The target was the protease inhibitor Inh from Rhodobacterales.

Target sequence: MLRRLIATIMLAGFAAPSMAQNFTTADEVRPILDATKGSWVAVREYEGKDLLYFTHLLAWRCGLEQILYSLNGDSEARFDAEPCYEDEPQPNAIKVDDKLPYVAFDLKSIDVVSVRLVYDDGTEATTSYERAQIMTQ

Starting binder sequence: SEEKKKLKEIMIDLVKKKEFNKLKQFLGFAALFYPGIALDLFEDVLEEIRKSSDKEIKEKYSQFLEMYFSVKEFYKKNQ

Predicted structure:
Amino acid sequence: MLRRLIATIMLAGFAAPSMAQNFTTADEVRPILDATKGSWVAVREYEGKDLLYFTHLLAWRCGLEQILYSLNGDSEARFDAEPCYEDEPQPNAIKVDDKLPYVAFDLKSIDVVSVRLVYDDGTEATTSYERAQIMTQ
Amino acid sequence: SEEKKKLKEIMIDLVKKKEFNKLKQFLGFAALFYPGIALDLFEDVLEEIRKSSDKEIKEKYSQFLEMYFSVKEFYKKNQ
């Protein structure tokens, strides 16, 4: 999964072309994100750093207003997400042109991650994780 | 798993509501981000379509079957 960059080409290859955009509203993405709360973020140790990945949330970002997170009970920060491509057939495509799908921290500095989603309709959802629950190899 | 069960319920609802474009986009996403369960989700969708008494739904079987085999071939190539 991770070594395969979440490439725009692969996502587009399985979807039929459509003039109507899908998964661009809170109501469309909320059930999916509620069903996949265990997958909102992941931690990877890489080259002496802790990388906190937001790739799953990016795949549904067109229904989100903000992605907020905090580490270890510290103050919240906003994840600087790749923008929704509202004028494209695949508005949730993850291109990684300018913005990375992760944030880097000191190695082993992430113990607890709290995530707060603000949906396009102003409603919110939260989940918290201990490091072990979201570690990847 | 509980995630797979919940995703199955969402997809079955999409079949019943005839939201086929959304269903295709979700299954395409699942093929990329949930490869451990994607084929199972496709099979659940195909069974729901196959057993439907609604002609409009039944007409979609070959389209989703073609997509299913395309995903299987994609996985075979990327092993």

All structures and changes in binding described here were computed, not measured.

The first substitution, Y34H, had a predicted consequence for complex formation: a loss. Binder Tyr34, in a loop, had rested against target His56. The histidine variant could not be placed reliably on the target, so no new contacts explained the result. The starting design remained the baseline.

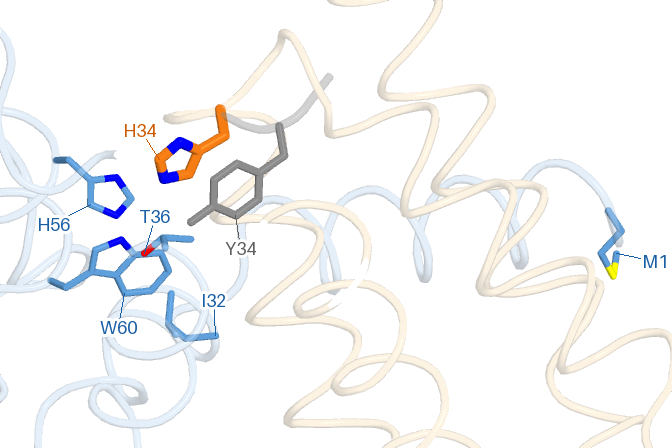
Y34H, with the old side chain in gray, the new one in orange, and target Met1, Ile32, Thr36, His56 and Trp60 in blue. Dashes in these pictures mark polar contacts in a single prediction; the text counts only contacts that most of the models share.

E3M was predicted to make the binder tighter. In helix 1, Glu3 had touched target Thr36 and hydrogen-bonded to target Ser39. Methionine kept only the Thr36 contact, suggesting that nonpolar packing was worth more here than a hydrogen bond from a charged group. This variant became the baseline.

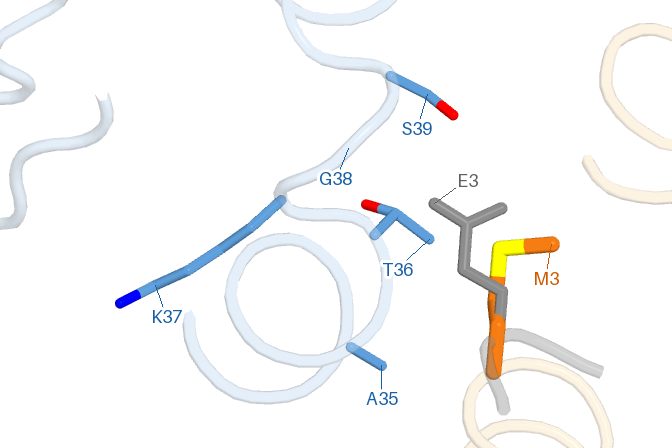
E3M beside target Ala35, Thr36, Lys37, Gly38 and Ser39.

With L14Y, binding was predicted to be greatly improved. Leu14, in binder helix 1, had made no lasting contact, whereas tyrosine reached target Phe23 as the binder shifted position. The longer, aromatic side chain probably bridged a gap that leucine could not. The substitution was carried forward.

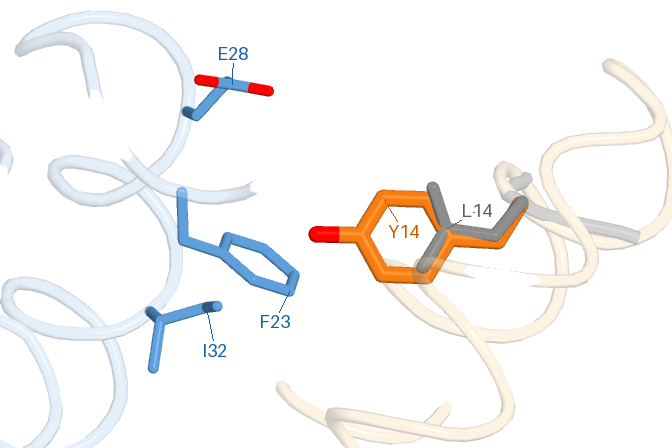
L14Y with target Phe23, Glu28 and Ile32.

Relative to the baseline, F29Y was expected to bind about the same. Phe29, in binder helix 2, had packed against target His56, Ala59 and Trp60. Tyrosine retained only Trp60 in a shifted complex, but binder Phe33 picked up target Ala59, perhaps compensating. Phe29 was kept.

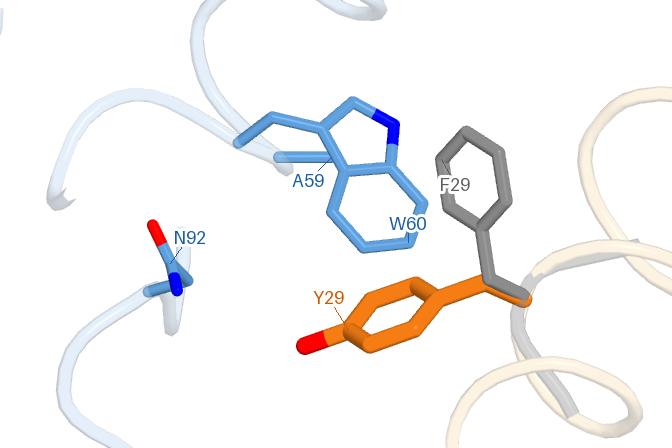
F29Y near target Ala59, Trp60 and Asn92, with the old binder laid onto the new pose.

Introducing F26L gave a large improvement in predicted binding. At this helix 2 position, both side chains lay against target Ile32 and Trp60, so the contacts alone did not explain the gain. The smaller leucine may have fitted those hydrophobic neighbors more comfortably than a rigid ring. Leu26 joined the baseline.

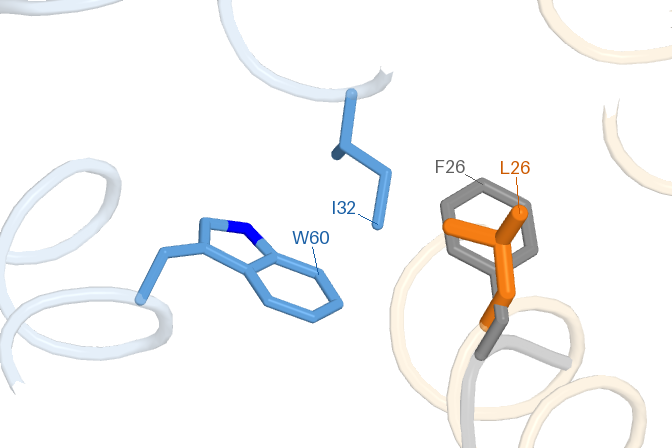
F26L with target Ile32 and Trp60.

For S1D+M3E+G36K, the computed consequence was a loss of binding. Binder loop positions 1 and 36 made no steady contact before or after. Glu3 kept target Thr36 and hydrogen-bonded to target Ser39 and the Gly38 backbone, while binder Leu7 lost target Ala35. The result agreed with the earlier preference for Met3, although the other substitutions could have contributed. None was kept.

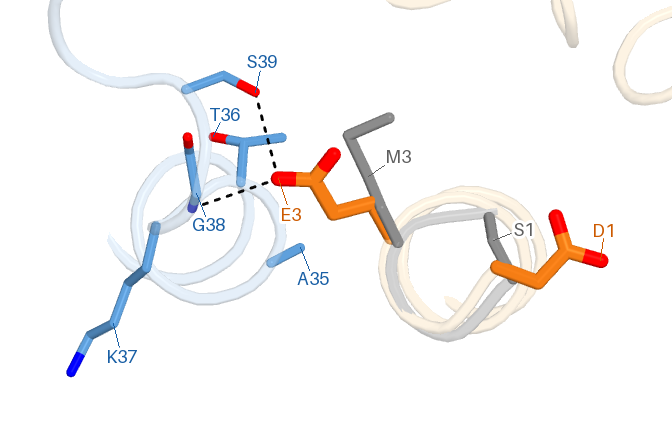
M3E and S1D with target Ala35, Thr36, Lys37, Gly38 and Ser39, the old binder superimposed on the new pose.

L7T+Y14V+F29L was predicted to make the binder far looser. Binder Leu7 had covered target Ala35 and Thr36, while Tyr14 and Phe29 had supplied aromatic packing. No dependable model of the new complex emerged. Shrinking all three side chains plausibly removed too much hydrophobic surface, but their effects could not be separated. The baseline stood.

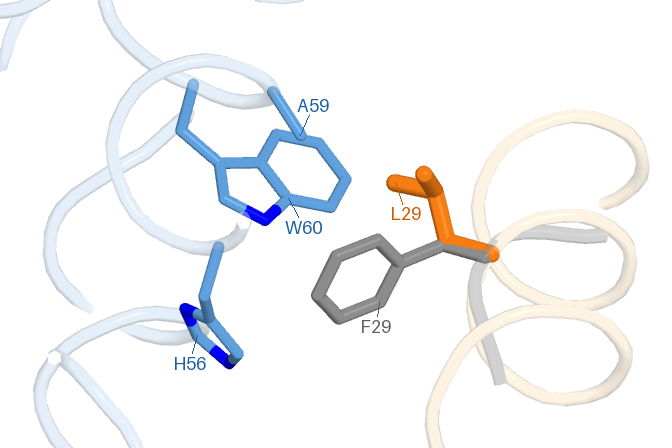
F29L near target His56, Ala59 and Trp60, with the variant laid onto the earlier design's pose.

With F33L, binding was predicted to be severely compromised. The ring of Phe33, in binder helix 2, had lain against target Thr55 and His56, whereas leucine only grazed His56. Hydrophobicity alone seemed insufficient without the ring's reach and broad face, and Phe33 stayed.

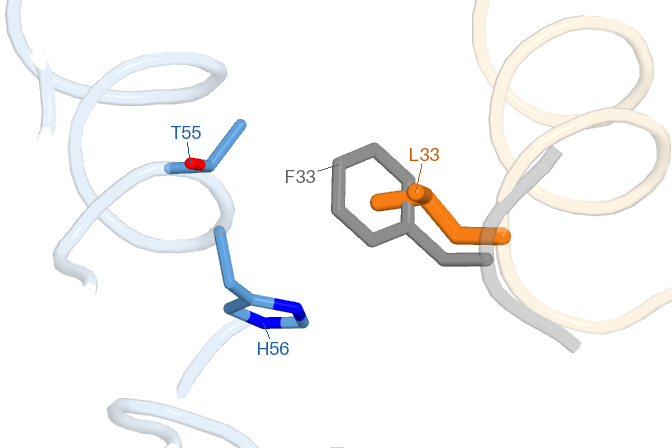
F33L beside target Thr55 and His56.

Compared with the baseline, M3A+K6L+I10F was expected to bind much worse. Within helix 1, Ala3 gave up target Thr36 and merely brushed Ala35, while Leu6 retained target Ala35 and Phe10 retained target Pro31 and Ile32. The binder moved, and its Leu7, Lys22 and Tyr34 lost packing against target Ala35, Glu28 and Ser39, respectively. Redistributing bulk along the helix may have unseated it. The variant was set aside.

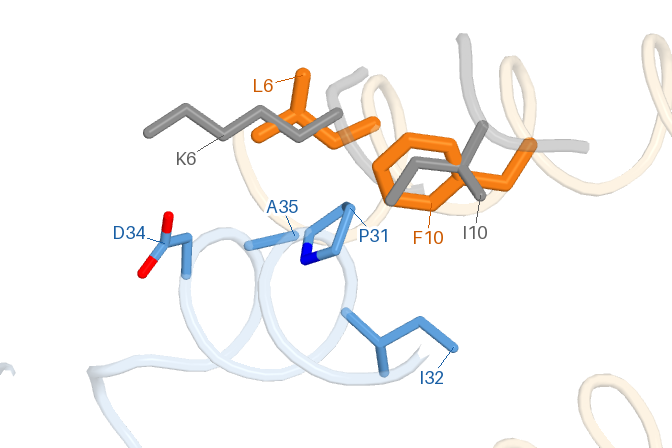
I10F and K6L with target Pro31, Ile32, Asp34 and Ala35.

Introducing Q25I produced essentially no shift in predicted binding. Gln25, in binder helix 2, had touched target Phe23, and isoleucine added target Asn22 and Trp60. The wider contact brought no evident benefit, for reasons the model did not reveal, and Gln25 was retained.

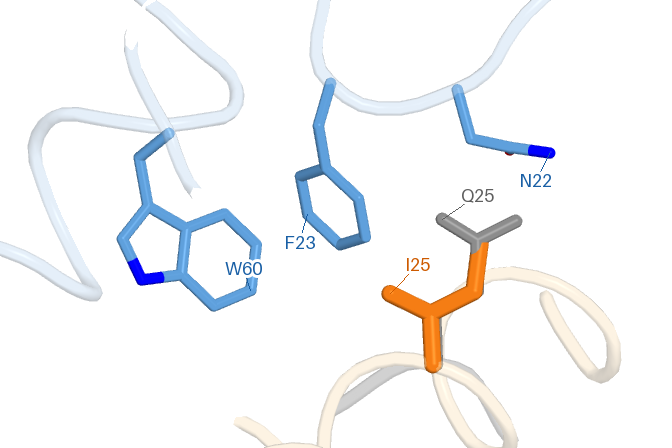
Q25I with target Asn22, Phe23 and Trp60.

The modelled consequence of F29L alone was a loss of binding. Leucine kept target Ala59 and Trp60 but not His56; binder Phe33 gained target Ala59, and binder Tyr34 lost its packing against target Ser39. Because tyrosine at position 29 had also given up His56 without penalty, the missing aromatic ring was the likelier cause. The baseline was unchanged.

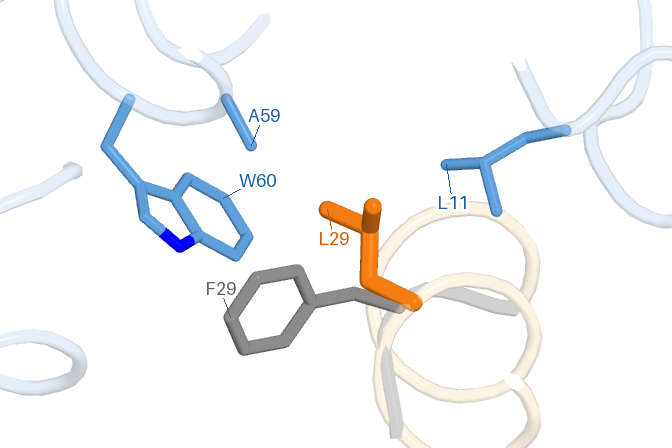
F29L near target Leu11, Ala59 and Trp60, with the old binder laid onto the new pose.

I10Y was predicted to make for a much looser binder. Ile10, in helix 1, had sat against target Pro31 and Ile32. Tyrosine held only Pro31, the binder shifted, and its Leu7 came away from target Ala35 and Thr36. A bulky ring seemed to displace the helix, as Phe10 might also have done. Ile10 was kept.

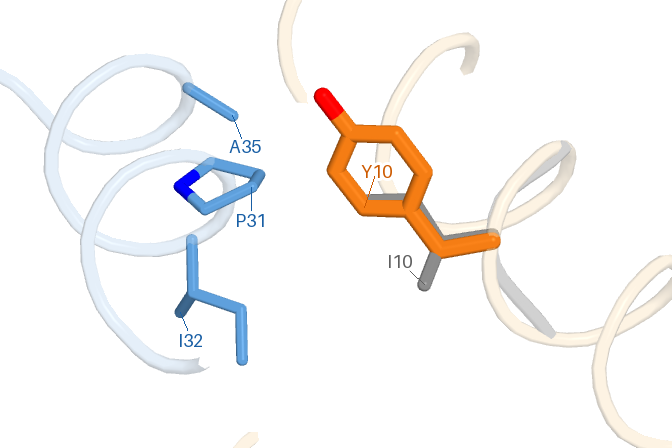
I10Y near target Pro31, Ile32 and Ala35, with the old binder superimposed on the new pose.

With Y14R+F29V+Y34R, binding was expected to be badly compromised. Binder Tyr34 had packed against target Thr36, Ser39 and His56, hydrogen-bonding to the latter two, and Tyr14 and Phe29 had met the target's aromatic residues. The variant had no trustworthy bound arrangement. Trading three rings for two charges and a small side chain presumably disrupted packing, though no single substitution could be blamed. None was adopted.

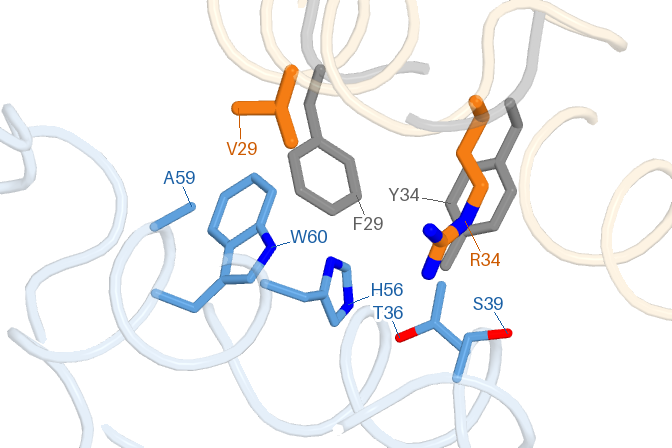
F29V and Y34R with target Thr36, Ser39, His56, Ala59 and Trp60.

Relative to the baseline, V15I+Y34H+F69E was predicted to bind better. Binder positions 15, in helix 1, and 69, in helix 4, had no persistent target contact in either form. His34 kept the hydrogen bond to target His56 but shed tyrosine's other contacts, so the interface did not explain the gain. Since Y34H alone had been unfavorable in the starting design, either its companions or the altered background may have mattered. All three substitutions entered the baseline.

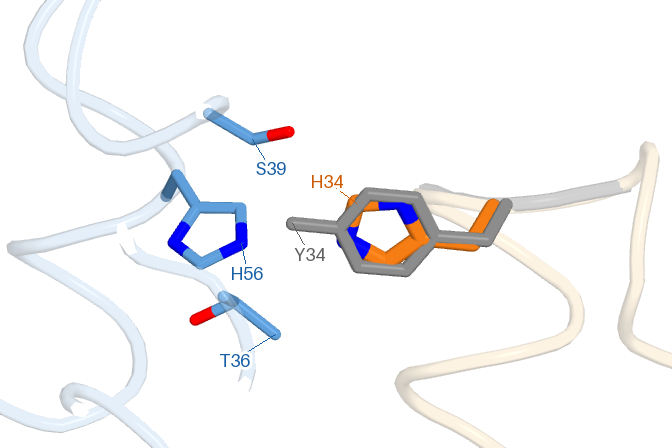
Y34H near target Thr36, Ser39 and His56, with the old binder laid onto the new pose.

Introducing N21Y+L26I+F33Y brought a steep decline in predicted binding. In helix 2, Asn21 had skimmed target Pro17 and Asn22, and tyrosine settled against target Met19 and Asn22. However, Ile26 exchanged target Trp60 for Phe23, and Tyr33 left target His56, only brushing Thr55, Ala59 and Ile94. The binder shifted, and its Ile10 lost target Ile32. The combined loss of central packing apparently outweighed the new contacts, and the variant was dropped.

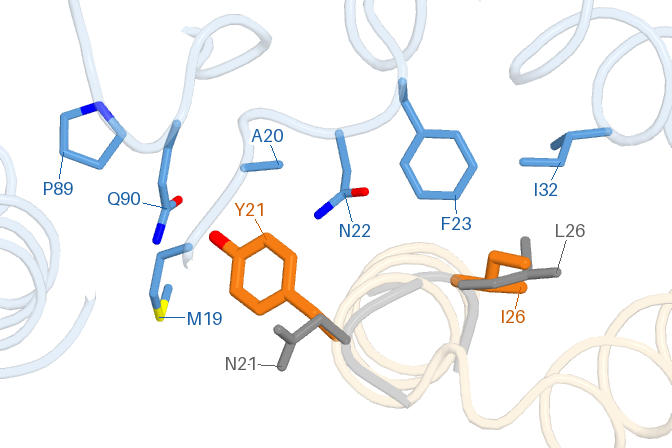
N21Y and L26I with target Met19, Ala20, Asn22, Phe23, Ile32, Pro89 and Gln90.

For K6E, the predicted consequence was no appreciable difference in binding. Both side chains leaned from helix 1 onto target Ala35, suggesting that this contact depended on their aliphatic stems more than their charge. Lys6 remained.

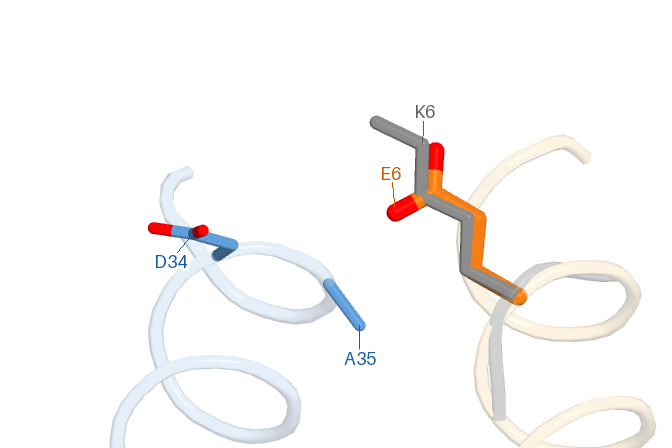
K6E beside target Asp34 and Ala35.

The best design overall carried E3M+L14Y+V15I+F26L+Y34H+F69E and was predicted to bind far better than the starting design, with a confidently modelled interface.

Final binder sequence: SEMKKKLKEIMIDYIKKKEFNKLKQLLGFAALFHPGIALDLFEDVLEEIRKSSDKEIKEKYSQFLEMYESVKEFYKKNQ

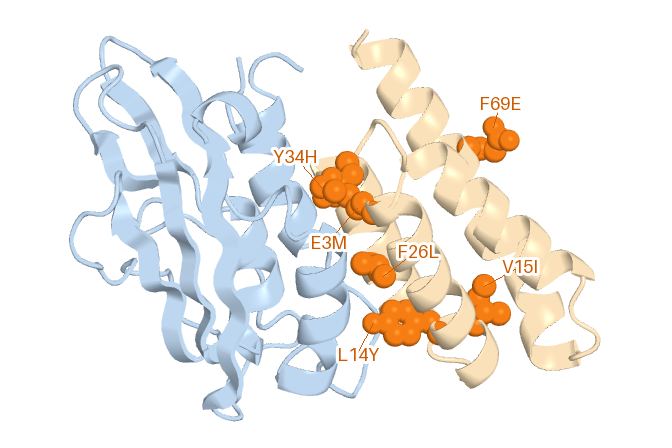
The whole final complex, with the target in pale blue, the binder in pale orange and the side chains that differ from the start as orange spheres.

Taken together, the predictions favored a largely hydrophobic face on two binder helices, with each side chain sized to its site. On helix 1, this meant Met3 against target Thr36, Leu7 against Ala35 and Thr36, the compact Ile10 against Pro31 and Ile32, and the aromatic Tyr14 against Phe23. On helix 2, it meant the aliphatic Leu26 against target Ile32 and Trp60, an aromatic ring at position 29 against Trp60, and Phe33 against Thr55 and His56. A salt bridge from binder Lys22 to target Glu28 and a hydrogen bond from binder His34 to target His56 completed the modelled interface, although neither contribution was isolated.

The predictions tolerated the substitutions K6E and Q25I. They disfavored glutamate at binder position 3, tyrosine at 10, phenylalanine at 26, and leucine in place of the rings at 29 or 33. Matching the shape of the target's surface appeared to count for more than simply adding contacts or hydrogen bonds.